# Side-chain changes in a minibinder against a DUF3168 domain-containing protein

The target is a DUF3168 domain-containing protein.

Target sequence: MSIYLDNNRKWHTAQWVRSQLLACEELQELVGDKIYPVIAPEETAGDYIIVYRSAYGRDRDKSGDTHSEAYVTVLCFSDDYDGSIELVKLVDAVLDGGRNDEVGKTMGWCETRATLDESEEGYSDGKFFQSLTFEIS

Starting binder: PLSIEEMLAYAKKYPEFQFMADYFEEIYQMWLEMAAKGGSRSIIMYAYVYEELKEMVDYIKEKEAN

The predicted pose of the binder on its target:
Amino acid sequence: MSIYLDNNRKWHTAQWVRSQLLACEELQELVGDKIYPVIAPEETAGDYIIVYRSAYGRDRDKSGDTHSEAYVTVLCFSDDYDGSIELVKLVDAVLDGGRNDEVGKTMGWCETRATLDESEEGYSDGKFFQSLTFEIS
Amino acid sequence: PLSIEEMLAYAKKYPEFQFMADYFEEIYQMWLEMAAKGGSRSIIMYAYVYEELKEMVDYIKEKEAN
Repeated sequence: MSIYLDNNRKWHTAQWVRSQLLACEELQELVGDKIYPVIAPEETAGDYIIVYRSAYGRDRDKSGDTHSEAYVTVLCFSDDYDGSIELVKLVDAVLDGGRNDEVGKTMGWCETRATLDESEEGYSDGKFFQSLTFEIS
Repeated sequence: PLSIEEMLAYAKKYPEFQFMADYFEEIYQMWLEMAAKGGSRSIIMYAYVYEELKEMVDYIKEKEAN
């Protein structure tokens, strides 16, 4: 039996974003495989990236069609500020308005696109971070 | 109530959920590694995996019933 996901952005959006970042060779050179879902392990050394679904909303019209908005946040951590900027520039280049719909087609999705919604910077636990939040459509 | 392994097996029966089940299995494996090291973040990872899988399995069951 085939079950159509009428809220198709909830459970796979963070993984889709993460898969796009893992496919980027320039990011791999900087962080290796340290692109973590949800939270990084304690005492993770060096630069790393975290990806998670930060918000999700659903609206259903009178015909039963579902319209959903999912927001995925990418956090880039580095031991220095310039390192955090280098990471976030690559993340932005990969995701914002990008044409990485081959992964979506391979996964059986129609079309997946990330649009930059918000950015923020800060410092936490000895690391500088850059935060990008994307709306996944 | 189903265990995480049982919920993963359940979801993997449905091709539309394979990508998501594989993702949650990876997070579950991260949880096992973090828990073995005694870190407190393993609790967060476990709670996330369990709650997301439970919602997804409940959704599949609801759609099957309709």

All structures and binding effects described here are computed predictions, not measurements.

## Design 1: E52W

E52W, in the binder's third helix, is predicted to be damaging. The glutamate forms a salt bridge with target R53, whereas the tryptophan variant cannot be placed reliably on the target. Losing the charge pair is a plausible cause, and the starting binder remains the current lead.

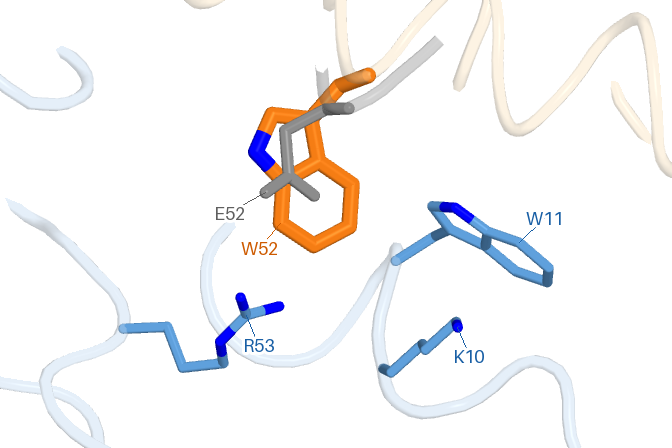
E52W, with the old side chain gray, the new one orange, and target K10, W11 and R53 blue. Throughout, dashed lines are the polar contacts of just the one model drawn; the discussion ignores those that don't recur across predictions.

## Design 2: E26Q and R41V

Together, E26Q and R41V are predicted to be severely damaging. In helix 2, binder E26 pairs with target R18; in helix 3, binder R41 touches target I39 and E42 and hydrogen-bonds to the backbone of A40. Both charges disappear and the binding geometry becomes uncertain, so neither change can be blamed alone.

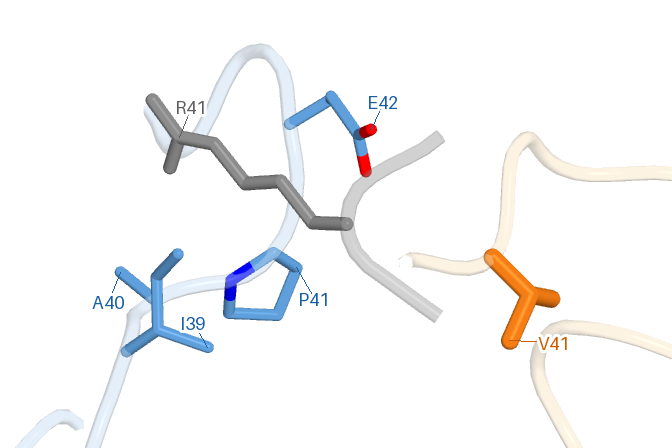
R41V overlaid on the current lead's pose, near target I39, A40, P41 and E42.

## Design 3: E55Y

The prediction for E55Y is strongly damaging. From helix 3, the glutamate bridges to target K10 and rests against W11. The variant's placement is unresolved, but a bulky, neutral ring could not keep that salt bridge.

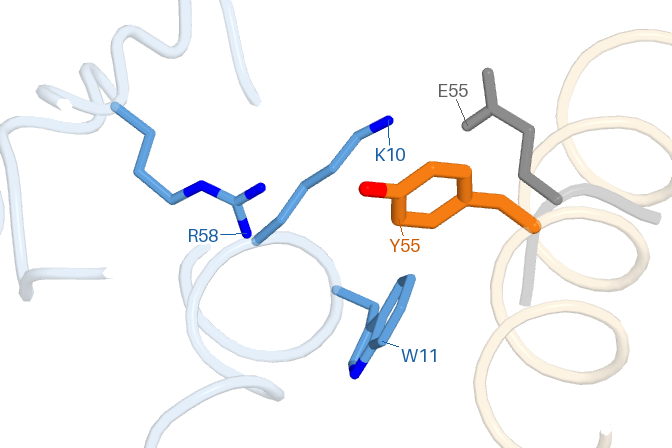
E55Y beside target K10, W11 and R58.

## Design 4: Y59F

Y59F is predicted to be tolerated, and the current lead stays. This helix 3 tyrosine hydrogen-bonds to the target backbone at Y4 and D6 and touches L5 and W11. Phenylalanine keeps only the W11 contact, suggesting that the ring matters more than its hydroxyl.

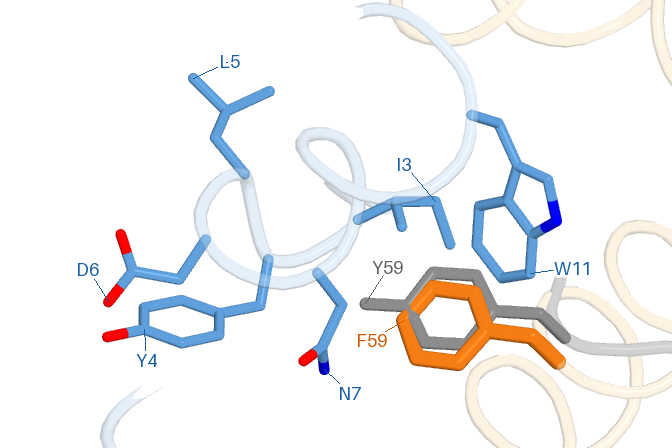
Y59F among target Y4, L5, D6 and W11.

## Design 5: Y23D

In helix 2, Y23D is predicted to be damaging. Tyrosine lies against target Q15 and P37, while aspartate yields no dependable model of the complex. A short, charged side chain probably cannot cover the same surface.

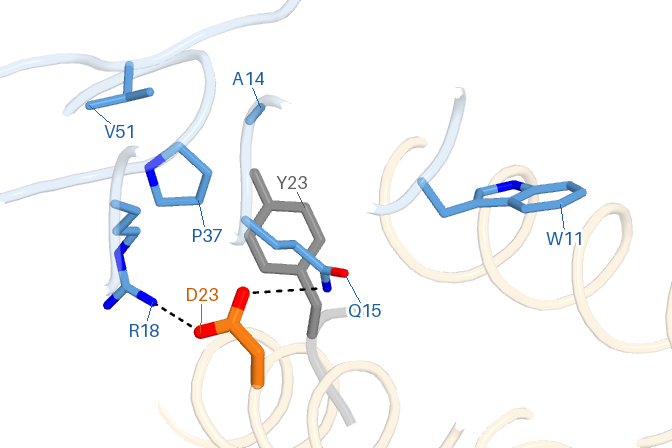
Y23D with target A14, Q15, R18 and P37.

## Design 6: Y14S

Y14S, in a binder loop, is predicted to be neutral and is not carried forward. Serine gives up the tyrosine's contact with target I3, while binder M30 gains one with target P41. The loop contact appears dispensable.

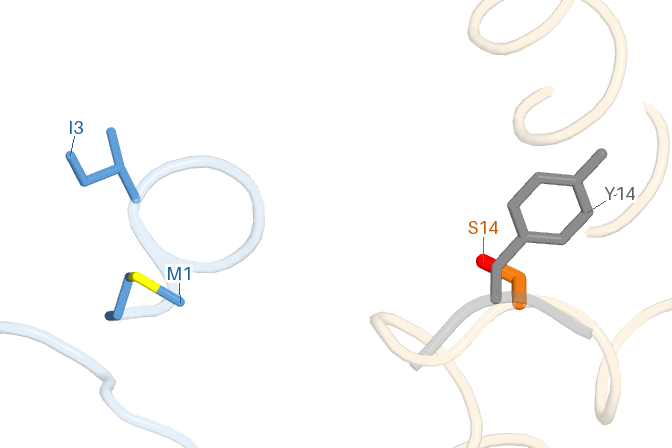
Y14S near target M1 and I3.

## Design 7: Y59L

Changing the helix 3 tyrosine to leucine, Y59L, is predicted to be damaging. The new contacts are uncertain. Since phenylalanine is tolerated without the hydrogen bonds, the likelier loss is the aromatic ring against target W11.

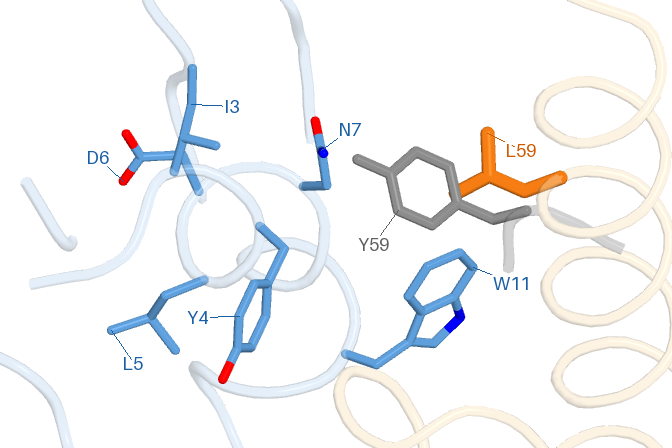
Y59L among target Y4, L5, D6 and W11.

## Design 8: M56Q

A damaging effect is predicted for M56Q. This helix 3 methionine also leans on target W11. The variant has no trustworthy placement, but glutamine is similar in length and much more polar, which hints that W11 prefers a nonpolar neighbor here.

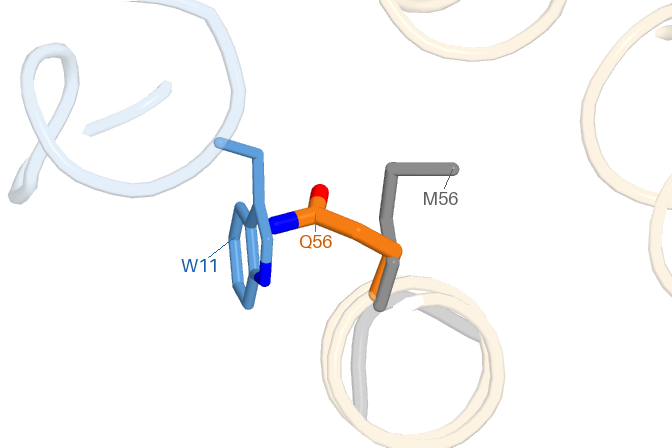
M56Q overlaid on the current lead's pose, beside target W11.

## Design 9: R41K and E55W

Combining R41K with E55W is predicted to be highly damaging, and leaves the binder's position unclear. Lysine keeps the charge of binder R41 but may not reproduce its contacts with target I39, A40 and E42. Tryptophan cannot form a salt bridge with target K10, echoing E55Y, although the two changes are not separated here.

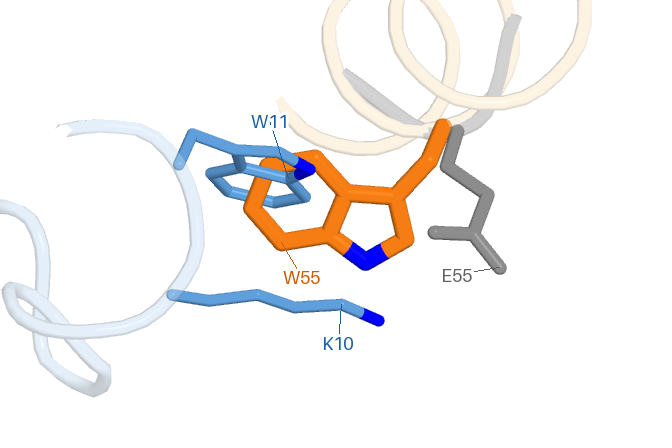
E55W overlaid on the current lead's pose, with target K10 and W11.

## Design 10: F19Y and I60Q

F19Y with I60Q is predicted to be damaging. Binder F19, in helix 2, nestles among target H12, Q15, W16 and M107, while I60, in helix 3, only grazes target I3. Both changes add polarity, but without a reliable structure the cause stays open.

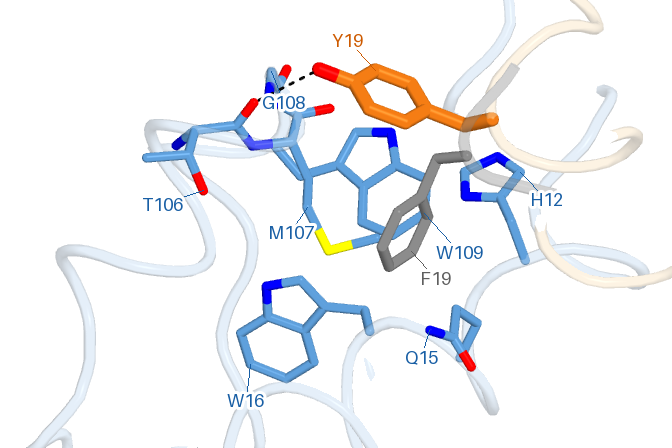
F19Y among target H12, Q15, W16 and M107.

## Design 11: M20W

M20W is expected to be very damaging. The helix 2 methionine fits against target W11 and H12, and no convincing fit emerges with tryptophan. Its large, rigid ring may need more room than this site offers.

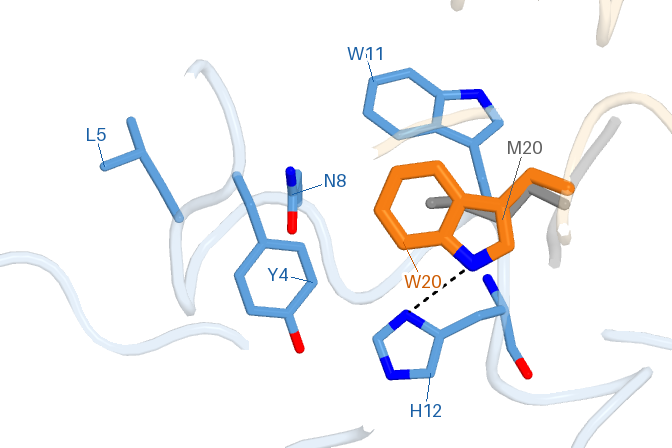
M20W near target L5, N8, W11 and H12.

## Design 12: F24Y

F24Y is predicted to be advantageous and becomes the current lead. Either ring reaches target W11 from helix 2, and binder M45 now touches target I39. The added hydroxyl shows no hydrogen bond to the target, so the local contacts do not explain the gain.

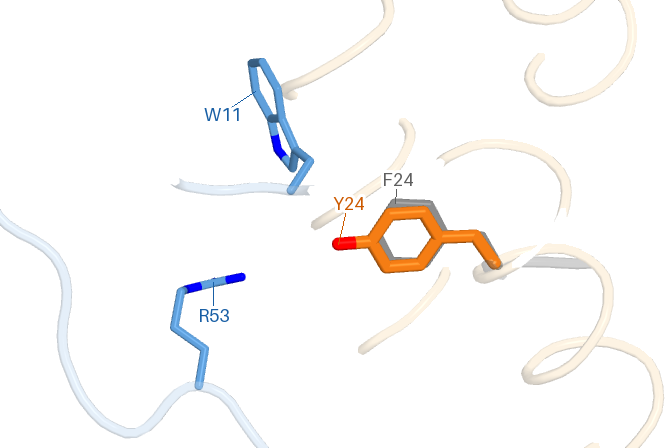
F24Y beside target W11 and R53.

## Design 13: K63A

Added to the new lead, K63A is predicted to be damaging. Near the end of helix 3, both lysine and alanine touch target I3, but binder F19 loses contact with target H12. The cost may therefore be indirect.

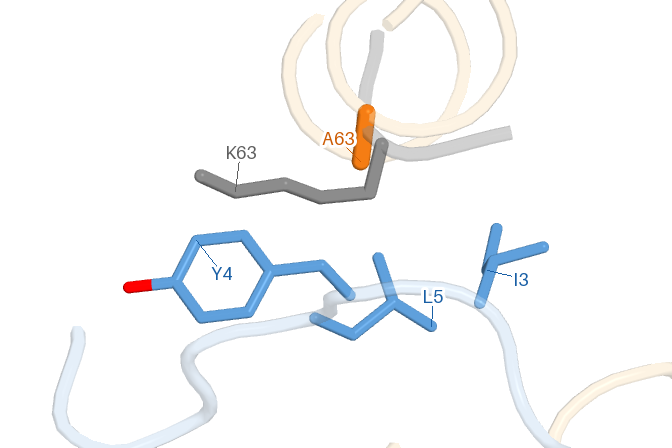
K63A near target I3, Y4 and L5.

## Design 14: M20A and K63A

Pairing M20A with K63A is predicted to be advantageous, and both join F24Y in the current lead. Because K63A alone is damaging, the benefit points to M20A.

Binder A20 still touches target W11 and H12, while A63 has no steady partner. The binder gains a backbone hydrogen bond from E16 to target H12, plus contacts from F17 to target W11 and from W31 to target I39. It loses those from Y14, E16 and M30 to target I3, S2 and P37, respectively. The smaller side chain may let helix 2 settle more snugly.

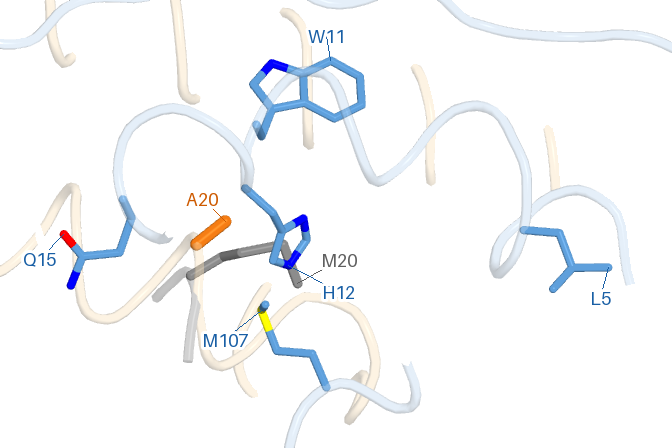
M20A with target W11, H12, Q15 and M107.

## Design 15: Y59L

On this lead, Y59L is predicted to be severely damaging. Leucine touches target N7 and W11 just as tyrosine does, but the interface shifts elsewhere. Binder E16 loses its bond to target H12, and binder W31 leaves target I39 and A40. New contacts from binder M30 and E52 apparently do not compensate, again suggesting a need for the ring.

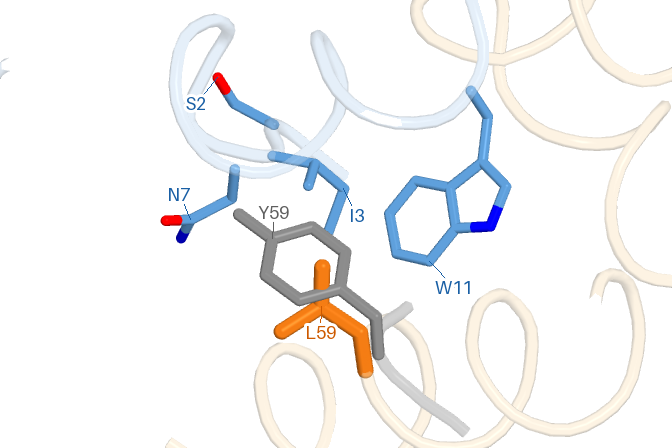
Y59L near target I3, N7 and W11.

## Design 16: A20H and Y48I

A strongly damaging result is predicted for A20H with Y48I, and the complex is poorly defined. Histidine puts a polar ring where alanine meets target W11 and H12, while isoleucine replaces the helix 3 ring lying on target V38. Either or both could be responsible.

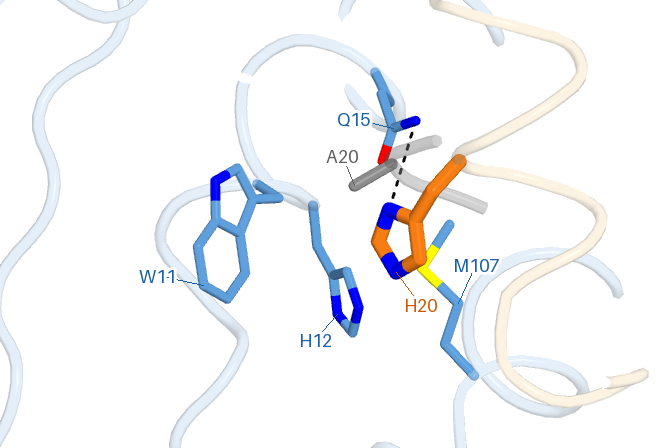
A20H with target W11, H12, Q15 and M107.

## Design 17: E16Y

E16Y, early in helix 2, is predicted to be advantageous and enters the current lead. The glutamate offers only a backbone hydrogen bond to target H12. Tyrosine keeps it, contacts target Y4, D6, H12 and M107, and hydrogen-bonds to the backbone of D6 and N8. A broad ring with a polar tip seems well matched to this target loop.

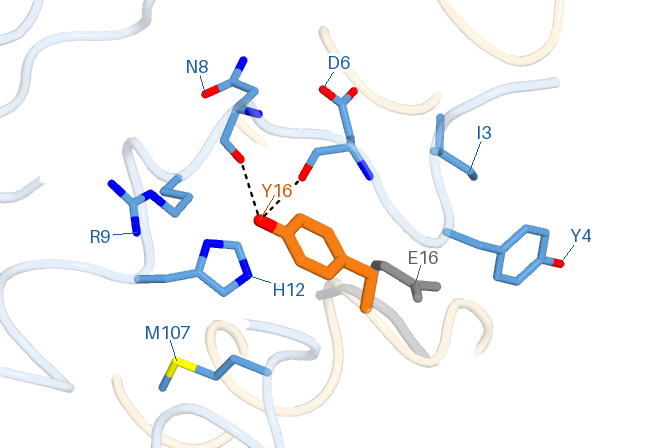
E16Y among target Y4, D6, N8, H12 and M107.

## Design 18: A20S

A20S is predicted to be highly damaging. Like alanine, serine touches target W11, and it adds hydrogen bonds to H12 and the W11 backbone. Binder F17 and M30 gain contacts, but W31 and M34 lose theirs with target I39 and P41, respectively. Taking a hydroxyl out of water may cost more than its new bonds repay.

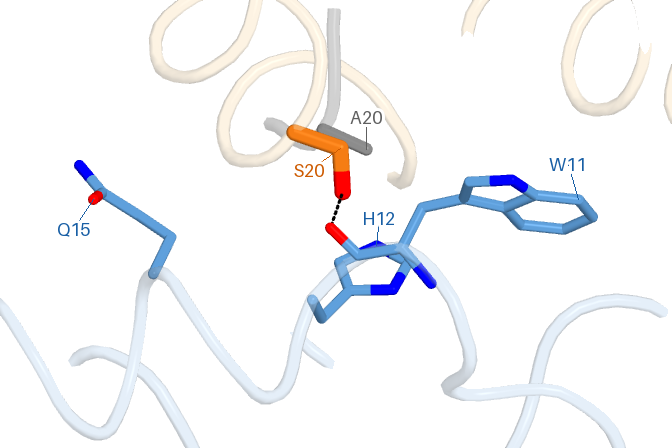
A20S beside target W11, H12 and Q15.

## What the target wants from a binder

Design 17 is the best overall. It carries E16Y, M20A, F24Y and K63A, and is predicted to be far better than the starting binder.

Final binder: PLSIEEMLAYAKKYPYFQFAADYYEEIYQMWLEMAAKGGSRSIIMYAYVYEELKEMVDYIKEAEAN

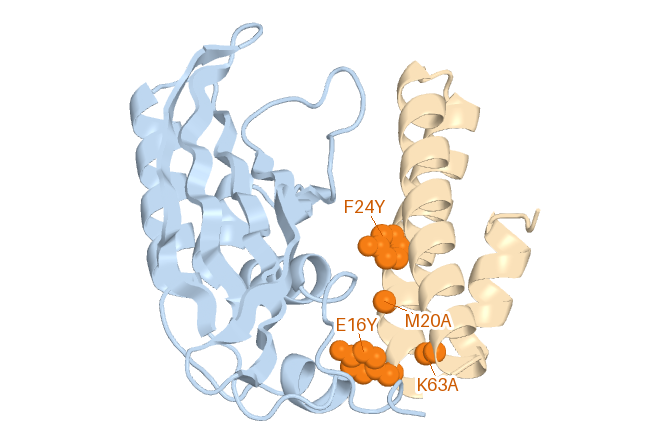
The final complex, with the target pale blue, the binder pale orange and the changed side chains as orange spheres.

The predictions favor aromatic and nonpolar side chains around target W11, supplied by binder F17, A20, Y24, M56 and Y59. Position 20 does best small and nonpolar, position 24 prefers tyrosine to phenylalanine, and position 59 appears to need a ring. Tyrosine is also favored at binder position 16, against the target's N-terminal loop, and at 23, against target Q15 and P37.

Binder I27, M30, W31, M34, R41, M45 and Y48 cover the target from Y36 to E42, though none is changed alone. The predictions also favor keeping binder E52 and E55 opposite target R53 and K10, and less certainly binder E26 opposite target R18.

They disfavor trading those acids for neutral side chains, removing the rings at 23 or 59, making 56 polar, and placing bulk or a hydroxyl at 20, even when that adds hydrogen bonds.